Interviewer: What surface does this minibinder cover?

Designer: A mostly helical patch on a PTS EIIA type-4 domain-containing protein from Betaproteobacteria, where hydrophobic side chains lie among polar ones, including several lysines. Every structure and binding effect here is computed, not measured.

Interviewer: The target sequence is: MFRFLLITHGNLGQSLVECVEKNLQKKYNNLIDIISLNSSDIDVSKKELDAYVNKNKDCEIIILTDLYGASSSNIVKKHTSQENIYAISGLNLPMLMKAVTFKTNDIQTMVDEIIKCGNKSIINFL

The starting binder, our first template, is: SKEKKLLRKMRKILRDARDDPALLTPKAFKKTLKRVRRKISEADVSDEFKDNLKMKINFMIGYVPAIDDGDVKDLLEHLIEVVEEKLN

The predicted pose of the binder on its target:
């Protein structure tokens, strides 16, 4: 069973989930959790992540961050050596759509498909 | 009701696409969504009911460029479930 943890700045994670839930007419609180980064006190966010990982140690967790660098990498890198935890940056709306609609029981396949969807969704309008 | 008649037409179109392997591509899925949108536009129901349904169909059309063949059946099944919930 996969769980998705959004680690984003401000209300970005909440807004993405609300958009998906409204347009798919489905709630995902049993699948998606959100940590909003506190850039003025990174230790609060670190503690939230540590507690989440410990509470969900029996789950496979895919972390989705908005940005790769700095605060996001500092919080996330501690955990990515664990076999049940994967992390992907550059979260966009199509990636979240893929995460909640694509069905697989293989975590590497899910990670690869989310990355592909995110990249494929970026198109030059000319 | 007129609303339920429209919803049953939508369900049939979606189910026919789900059950036809030739229609399980993003290009065919986009065409199926456009067929559903046309049925919504033609229906004898309120503009508010039409607009609500079209908003969700248009959202899904906007997602199509990001998907591949492997997504289409699951997305069709999701849409069918939404329609079936409205029919209850």
């Amino acid at each position: 069973m996969f769980r998705f943890l959004l680690i984003t700045h401000g209300n970005l994670g909440q807004s993405l989930v609300e958009c998906v839930e409204k347009n798919l007419q489905k709630k995902y609180n049993n699948l998606i959790d959100i940590i909003s980064l506190n850039s003025s006190d990174i230790d609060v966010s670190k503690k939230e992540l540590d507690a989440y990982v410990n509470k969900n140690k029996d789950c496979e967790i895919i972390i989705l961050t908005d940005l790769y660098g700095a605060s996001s990498s500092n919080i996330v890198k501690k955990h990515t050596s664990q076999e049940n935890i994967y992390a992907i940056s550059g979260l966009n709306l199509p990636m979240l759509m893929k995460a909640v609609t694509f069905k697989t029981n293989d975590i590497q396949t899910m990670v690869d498909e989310i990355i592909k969807c995110g990249n494929k969704s970026i198109i030059n309008f000319l | 009701s007129k609303e339920k008649k429209l919803l049953r037409k939508m369900r049939k179109i979606l189910r026919d696409a789900r059950d036809d392997p030739a229609l399980l591509t993003p290009k065919a899925f986009k065409k199926t969504l456009k067929r559903v949108r046309r049925k919504i536009s033609e229906a004898d129901v309120s503009d508010e009911f039409k607009d609500n349904l079209k908003m969700k169909i248009n959202f899904m059309i906007g997602y199509v460029p990001a998907i591949d063949d492997g997504d289409v059946k699951d997305l069709l099944e999701h849409l069918i479930e939404v329609v079936e919930e409205k029919l209850n």

On the binder, does it help or hurt to put isoleucine in place of Ala66, asparagine in place of Asp68 and glutamate in place of Asp71?

Designer: It's predicted to hurt badly. In the template, Ala66 touches target Ser121, while Asp68 and Asp71 form salt bridges with target Lys116 and Lys98, respectively. This candidate has no reliable pose, so the cause is unclear.

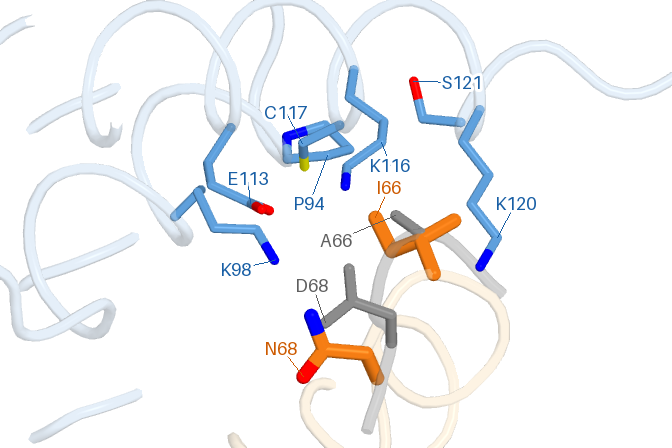
Isoleucine in place of Ala66 and asparagine in place of Asp68, old side chains gray and new orange, with target residues including Lys116 and Ser121 in blue. Throughout, dashed lines are the polar contacts of just the one model drawn; only those that persist from model to model count as bonds in the text.

Interviewer: Should methionine in place of Phe59, with lysine in place of Leu75, enhance or reduce affinity?

Designer: It's expected to reduce it sharply, leaving no dependable pose. Phe59, on binder helix 3, nestles against target Cys19, Asn23, Leu93 and Met97; Leu75, on helix 4, meets target Thr101. Losing the ring or adding charge may spoil that packing.

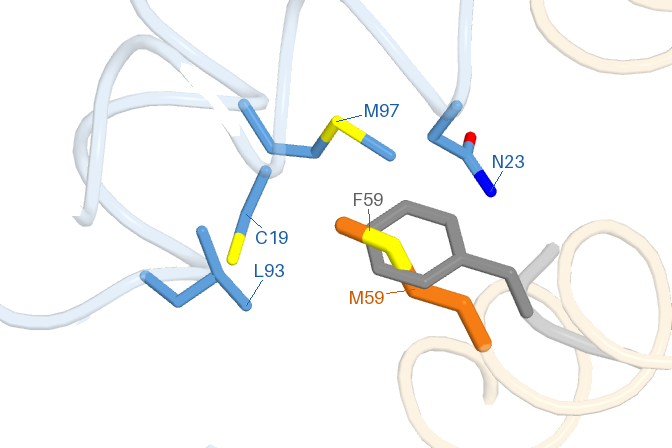
Methionine in place of Phe59, with target Cys19, Asn23, Leu93 and Met97.

Interviewer: Is binding worse with isoleucine in place of Phe59, valine in place of Ala66 and serine in place of Asp68?

Designer: Yes, far worse in the prediction, and the placement is uncertain. Both the aromatic ring and the charge facing target Lys116 disappear; either could matter.

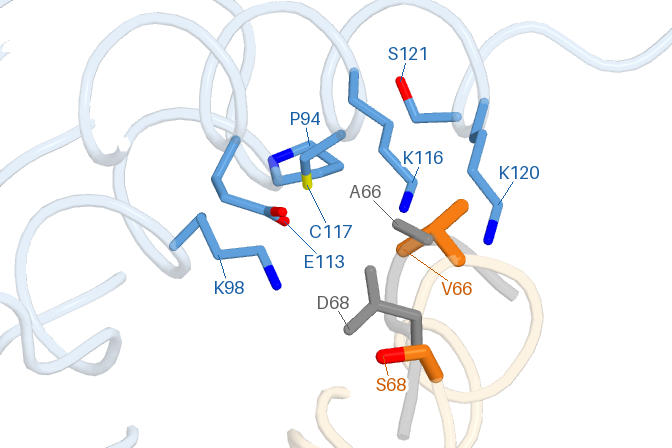
Valine in place of Ala66 and serine in place of Asp68, with target Lys116 and Ser121.

Interviewer: How does affinity change with tyrosine in place of both Ile67 and Asp71, and arginine in place of Asp74?

Designer: Predicted affinity plunges, without a trustworthy pose. The template's loop backbone at Ile67 hydrogen-bonds to target Lys120, and its aspartates meet target Lys98 and Lys103. Making the binder more positive there plausibly suits those lysines poorly.

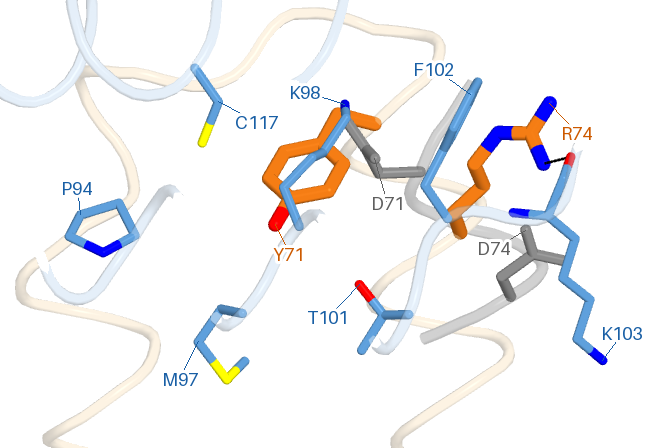
Tyrosine in place of Asp71 and arginine in place of Asp74, with target Lys98 and Lys103.

Interviewer: Where does a candidate land with histidine in place of Phe59, isoleucine in place of Asp68 and serine in place of Asp71?

Designer: Far below the template in computed binding. No clear pose emerges, perhaps because a more polar ring faces the hydrophobic patch and neither salt bridge can form.

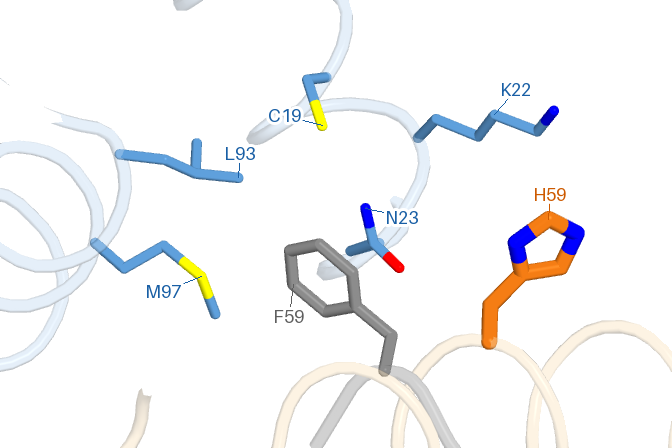
Histidine in place of Phe59, with target Leu93 and Met97.

Interviewer: Which way does binding move with aspartate in place of Ala66, tyrosine in place of Asp71 and serine in place of His78?

Designer: Steeply downward, as modelled. His78 rests on target Leu24 and hydrogen-bonds to its backbone. Serine may be too short for that, and target Lys98 loses its acidic partner, but the pose is too uncertain to confirm either explanation.

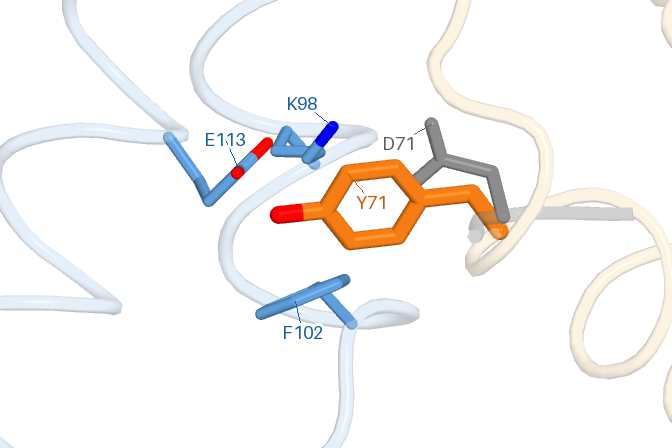
Tyrosine in place of Asp71, overlaid on the template's pose, with target Lys98, Phe102 and Glu113.

Interviewer: Does tyrosine in place of Ala66, with alanine in place of Val82, help or hurt?

Designer: It's predicted to hurt. Tyr66 reaches beyond target Ser121 to Pro94 and Lys120, and binder Ala82, Glu85 and Lys86 engage target Gln25. However, binder Tyr63 loses its packing against target Cys117, as does Asp71 against target Lys98. The new contacts may displace more useful ones.

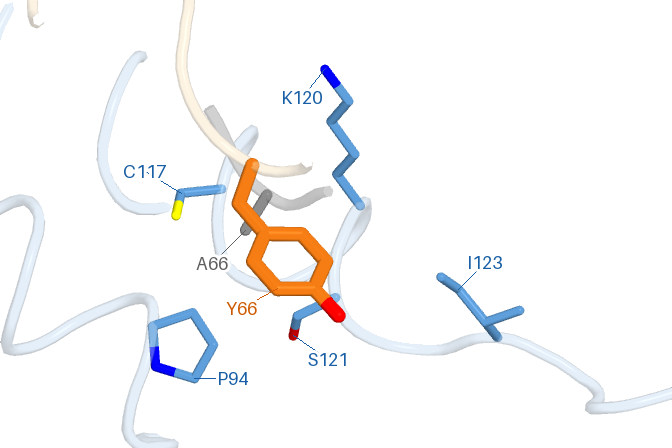
Tyrosine in place of Ala66, with target Pro94, Lys120 and Ser121.

Interviewer: Should glutamine in place of Asp71, with glutamate in place of Asp74, enhance or reduce affinity?

Designer: It's expected to reduce it. Glu74 still touches target Lys103, while Gln71 trades the salt bridge to target Lys98 for a hydrogen bond. Lost charge is the likelier cause, though neither substitution is isolated.

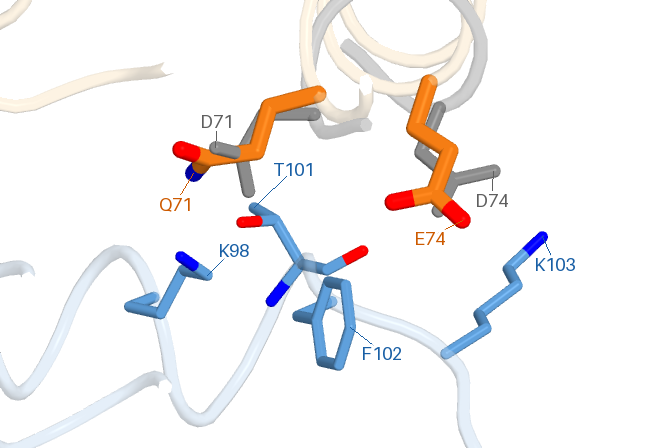
Glutamine in place of Asp71 and glutamate in place of Asp74, with target Lys98 and Lys103.

Interviewer: Is binding worse with tyrosine in place of Phe49, glutamine in place of Met55 and leucine in place of His78?

Designer: No, it's predicted to be better, and this becomes the template. Leu78 gives up histidine's hydrogen bond but lies against target Leu24 and Lys26, and binder Glu85 gains a salt bridge to that lysine. Tyr49 makes no lasting target contact and Gln55 only grazes target Asn23, so helix 4 plausibly supplies the gain.

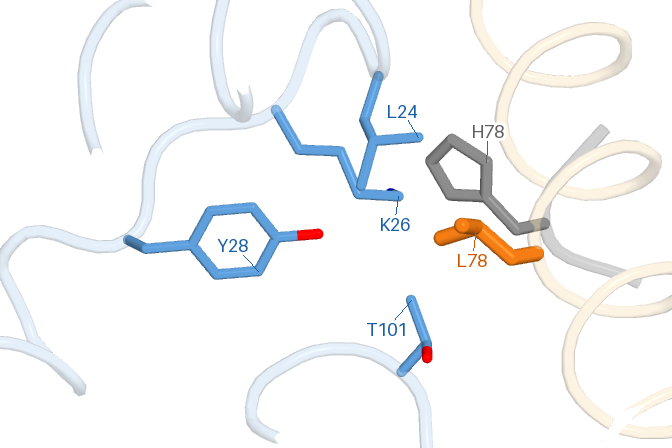
Leucine in place of His78, with target Leu24 and Lys26.

Interviewer: How does affinity change with tyrosine in place of Leu14, lysine in place of Arg15 and glutamate in place of Arg35?

Designer: Predicted affinity rises, and all three carry forward. These positions on helices 1 and 2 have no persistent target contact before or after, so contacts don't explain it.

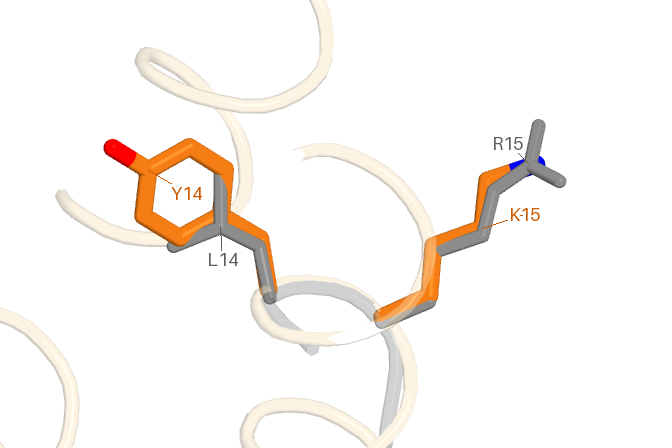
Tyrosine in place of Leu14 and lysine in place of Arg15, with no target residue nearby.

Interviewer: Where does a candidate land with phenylalanine in place of Tyr63, glycine in place of Ala66 and valine in place of Leu78?

Designer: Below the template in computed binding. Phe63 keeps the packing against target Pro94, Met97 and Cys117, but lacks the hydroxyl to bond with target Lys98's backbone. The smaller Gly66 and Val78 only brush the target. A new contact between binder Pro65 and target Ile123 apparently doesn't compensate.

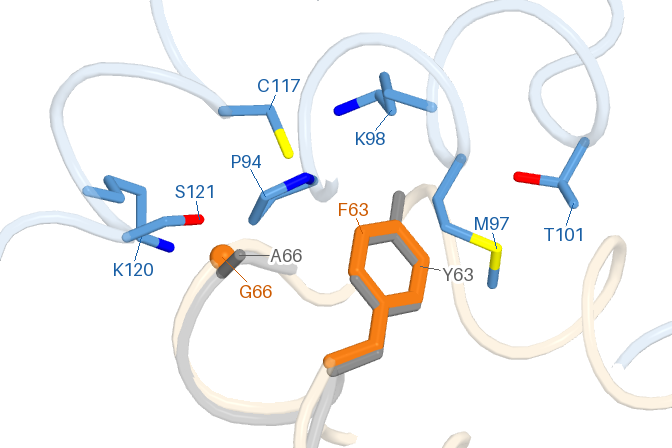
Phenylalanine in place of Tyr63 and glycine in place of Ala66, with target Pro94, Lys98 and Ser121.

Interviewer: Which way does binding move with leucine in place of both Tyr63 and Val82, and tyrosine in place of Glu81?

Designer: Sharply downward in the prediction, with no credible pose. The template's Glu81 pairs with target Lys26, and Val82 touches target Gln25. Disturbing those while removing Tyr63's ring may weaken separate parts of the interface together.

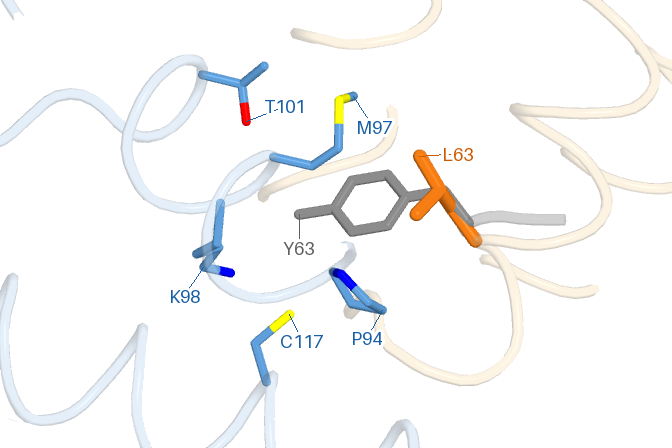
Leucine in place of Tyr63, with target Pro94, Met97 and Cys117.

Interviewer: Does alanine in place of both Asp71 and Leu78, with leucine in place of Glu85, help or hurt?

Designer: It's predicted to hurt greatly. These positions lose their salt bridges to target Lys98 and Lys26 and their packing against target Leu24. Binder Ile67, Asp74 and Glu81 also lose contacts, suggesting wider loosening.

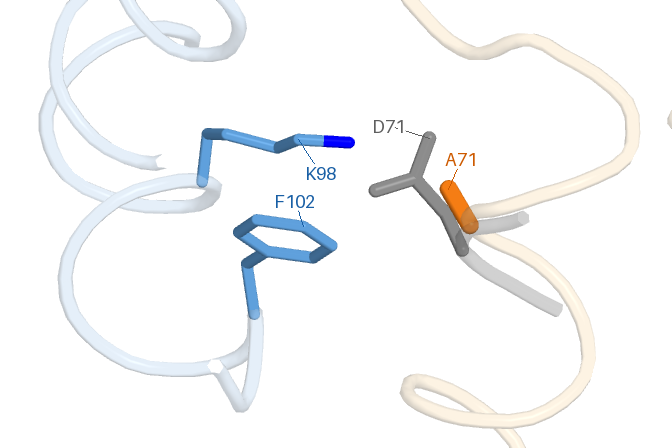
Alanine in place of Asp71, with target Lys98 and Phe102.

Interviewer: Should asparagine in place of both Tyr63 and Leu78, with glutamine in place of Glu85, enhance or reduce affinity?

Designer: A large reduction is expected, and the binder can't be placed reliably. Small polar side chains probably cover hydrophobic surface poorly, and neutral glutamine cannot keep the salt bridge to target Lys26.

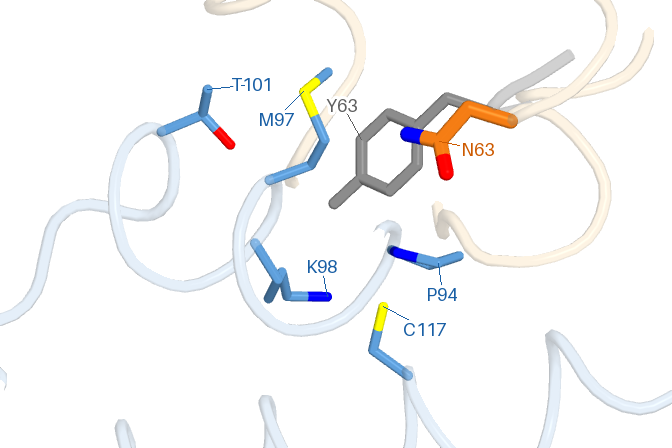
Asparagine in place of Tyr63, with target Pro94, Met97 and Cys117.

Interviewer: Is binding worse with methionine in place of Lys56, histidine in place of Phe59 and leucine in place of Val82?

Designer: Yes, much worse, as modelled. His59 retains target Asn23 but loses Cys19, Leu93 and Met97, consistent with that patch preferring a nonpolar ring. Met56 and Leu82 lose target Gln25, with Leu82 meeting target Lys26 instead, and binder Glu85's salt bridge disappears.

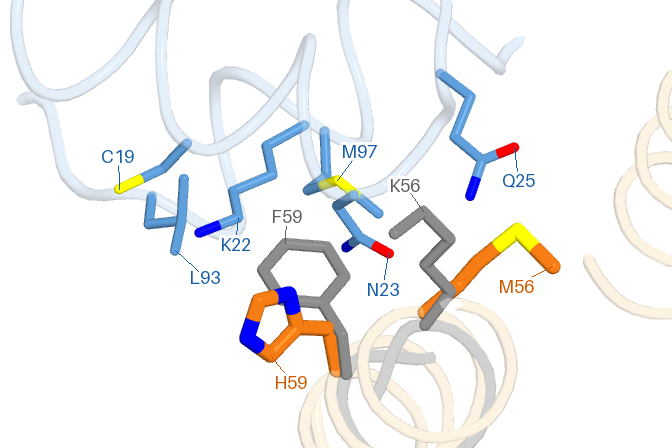
Histidine in place of Phe59 and methionine in place of Lys56, with target Asn23, Gln25 and Met97.

Interviewer: How does affinity change with aspartate in place of Asn52 and alanine in place of Val83?

Designer: Predicted affinity rises, and both are kept. Neither position consistently touches the target before or after, so the contacts leave this unexplained.

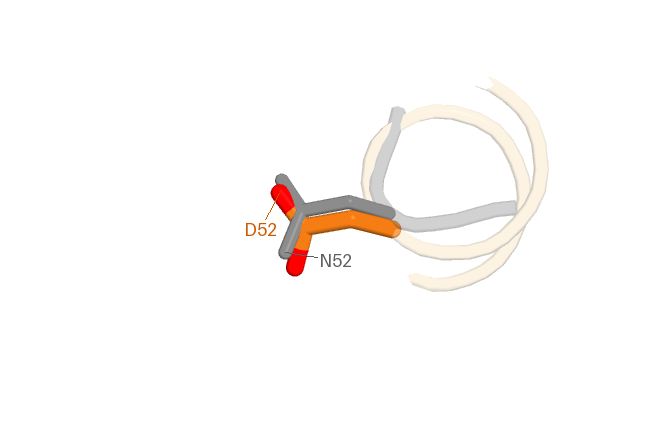
Aspartate in place of Asn52, with no target residue nearby.

Interviewer: Which design is best overall?

Designer: That last candidate, with a confidently modelled interface and far better predicted binding than the start. It carries the substituted Tyr14, Lys15, Glu35, Tyr49, Asp52, Gln55, Leu78 and Ala83.

Its sequence is: SKEKKLLRKMRKIYKDARDDPALLTPKAFKKTLKEVRRKISEADVSDEYKDDLKQKINFMIGYVPAIDDGDVKDLLELLIEVAEEKLN

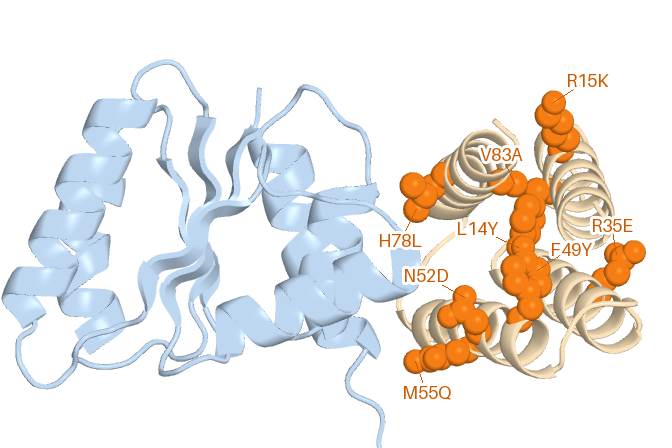
The whole final complex, target pale blue and binder pale orange, with side chains that differ from the start as orange spheres.

Interviewer: What does this target want from a binder?

Designer: The predictions favor an aromatic center on helix 3: Phe59 against target Leu93 and Met97, and Tyr63 against target Pro94 and Cys117, with its hydrogen bond intact. Nearby they favor a compact alanine at binder position 66, and on helix 4, leucines at 75 and 78 against target Thr101 and Leu24. Around these, acidic side chains meet the target's lysines: Asp68 with Lys116, Asp71 with Lys98, Asp74 with Lys103, and Glu81 and Glu85 with Lys26.

They disfavor replacing either aromatic residue, neutralizing those acids or shrinking Leu78. Because the substitutions come in groups, each position's preference remains an inference.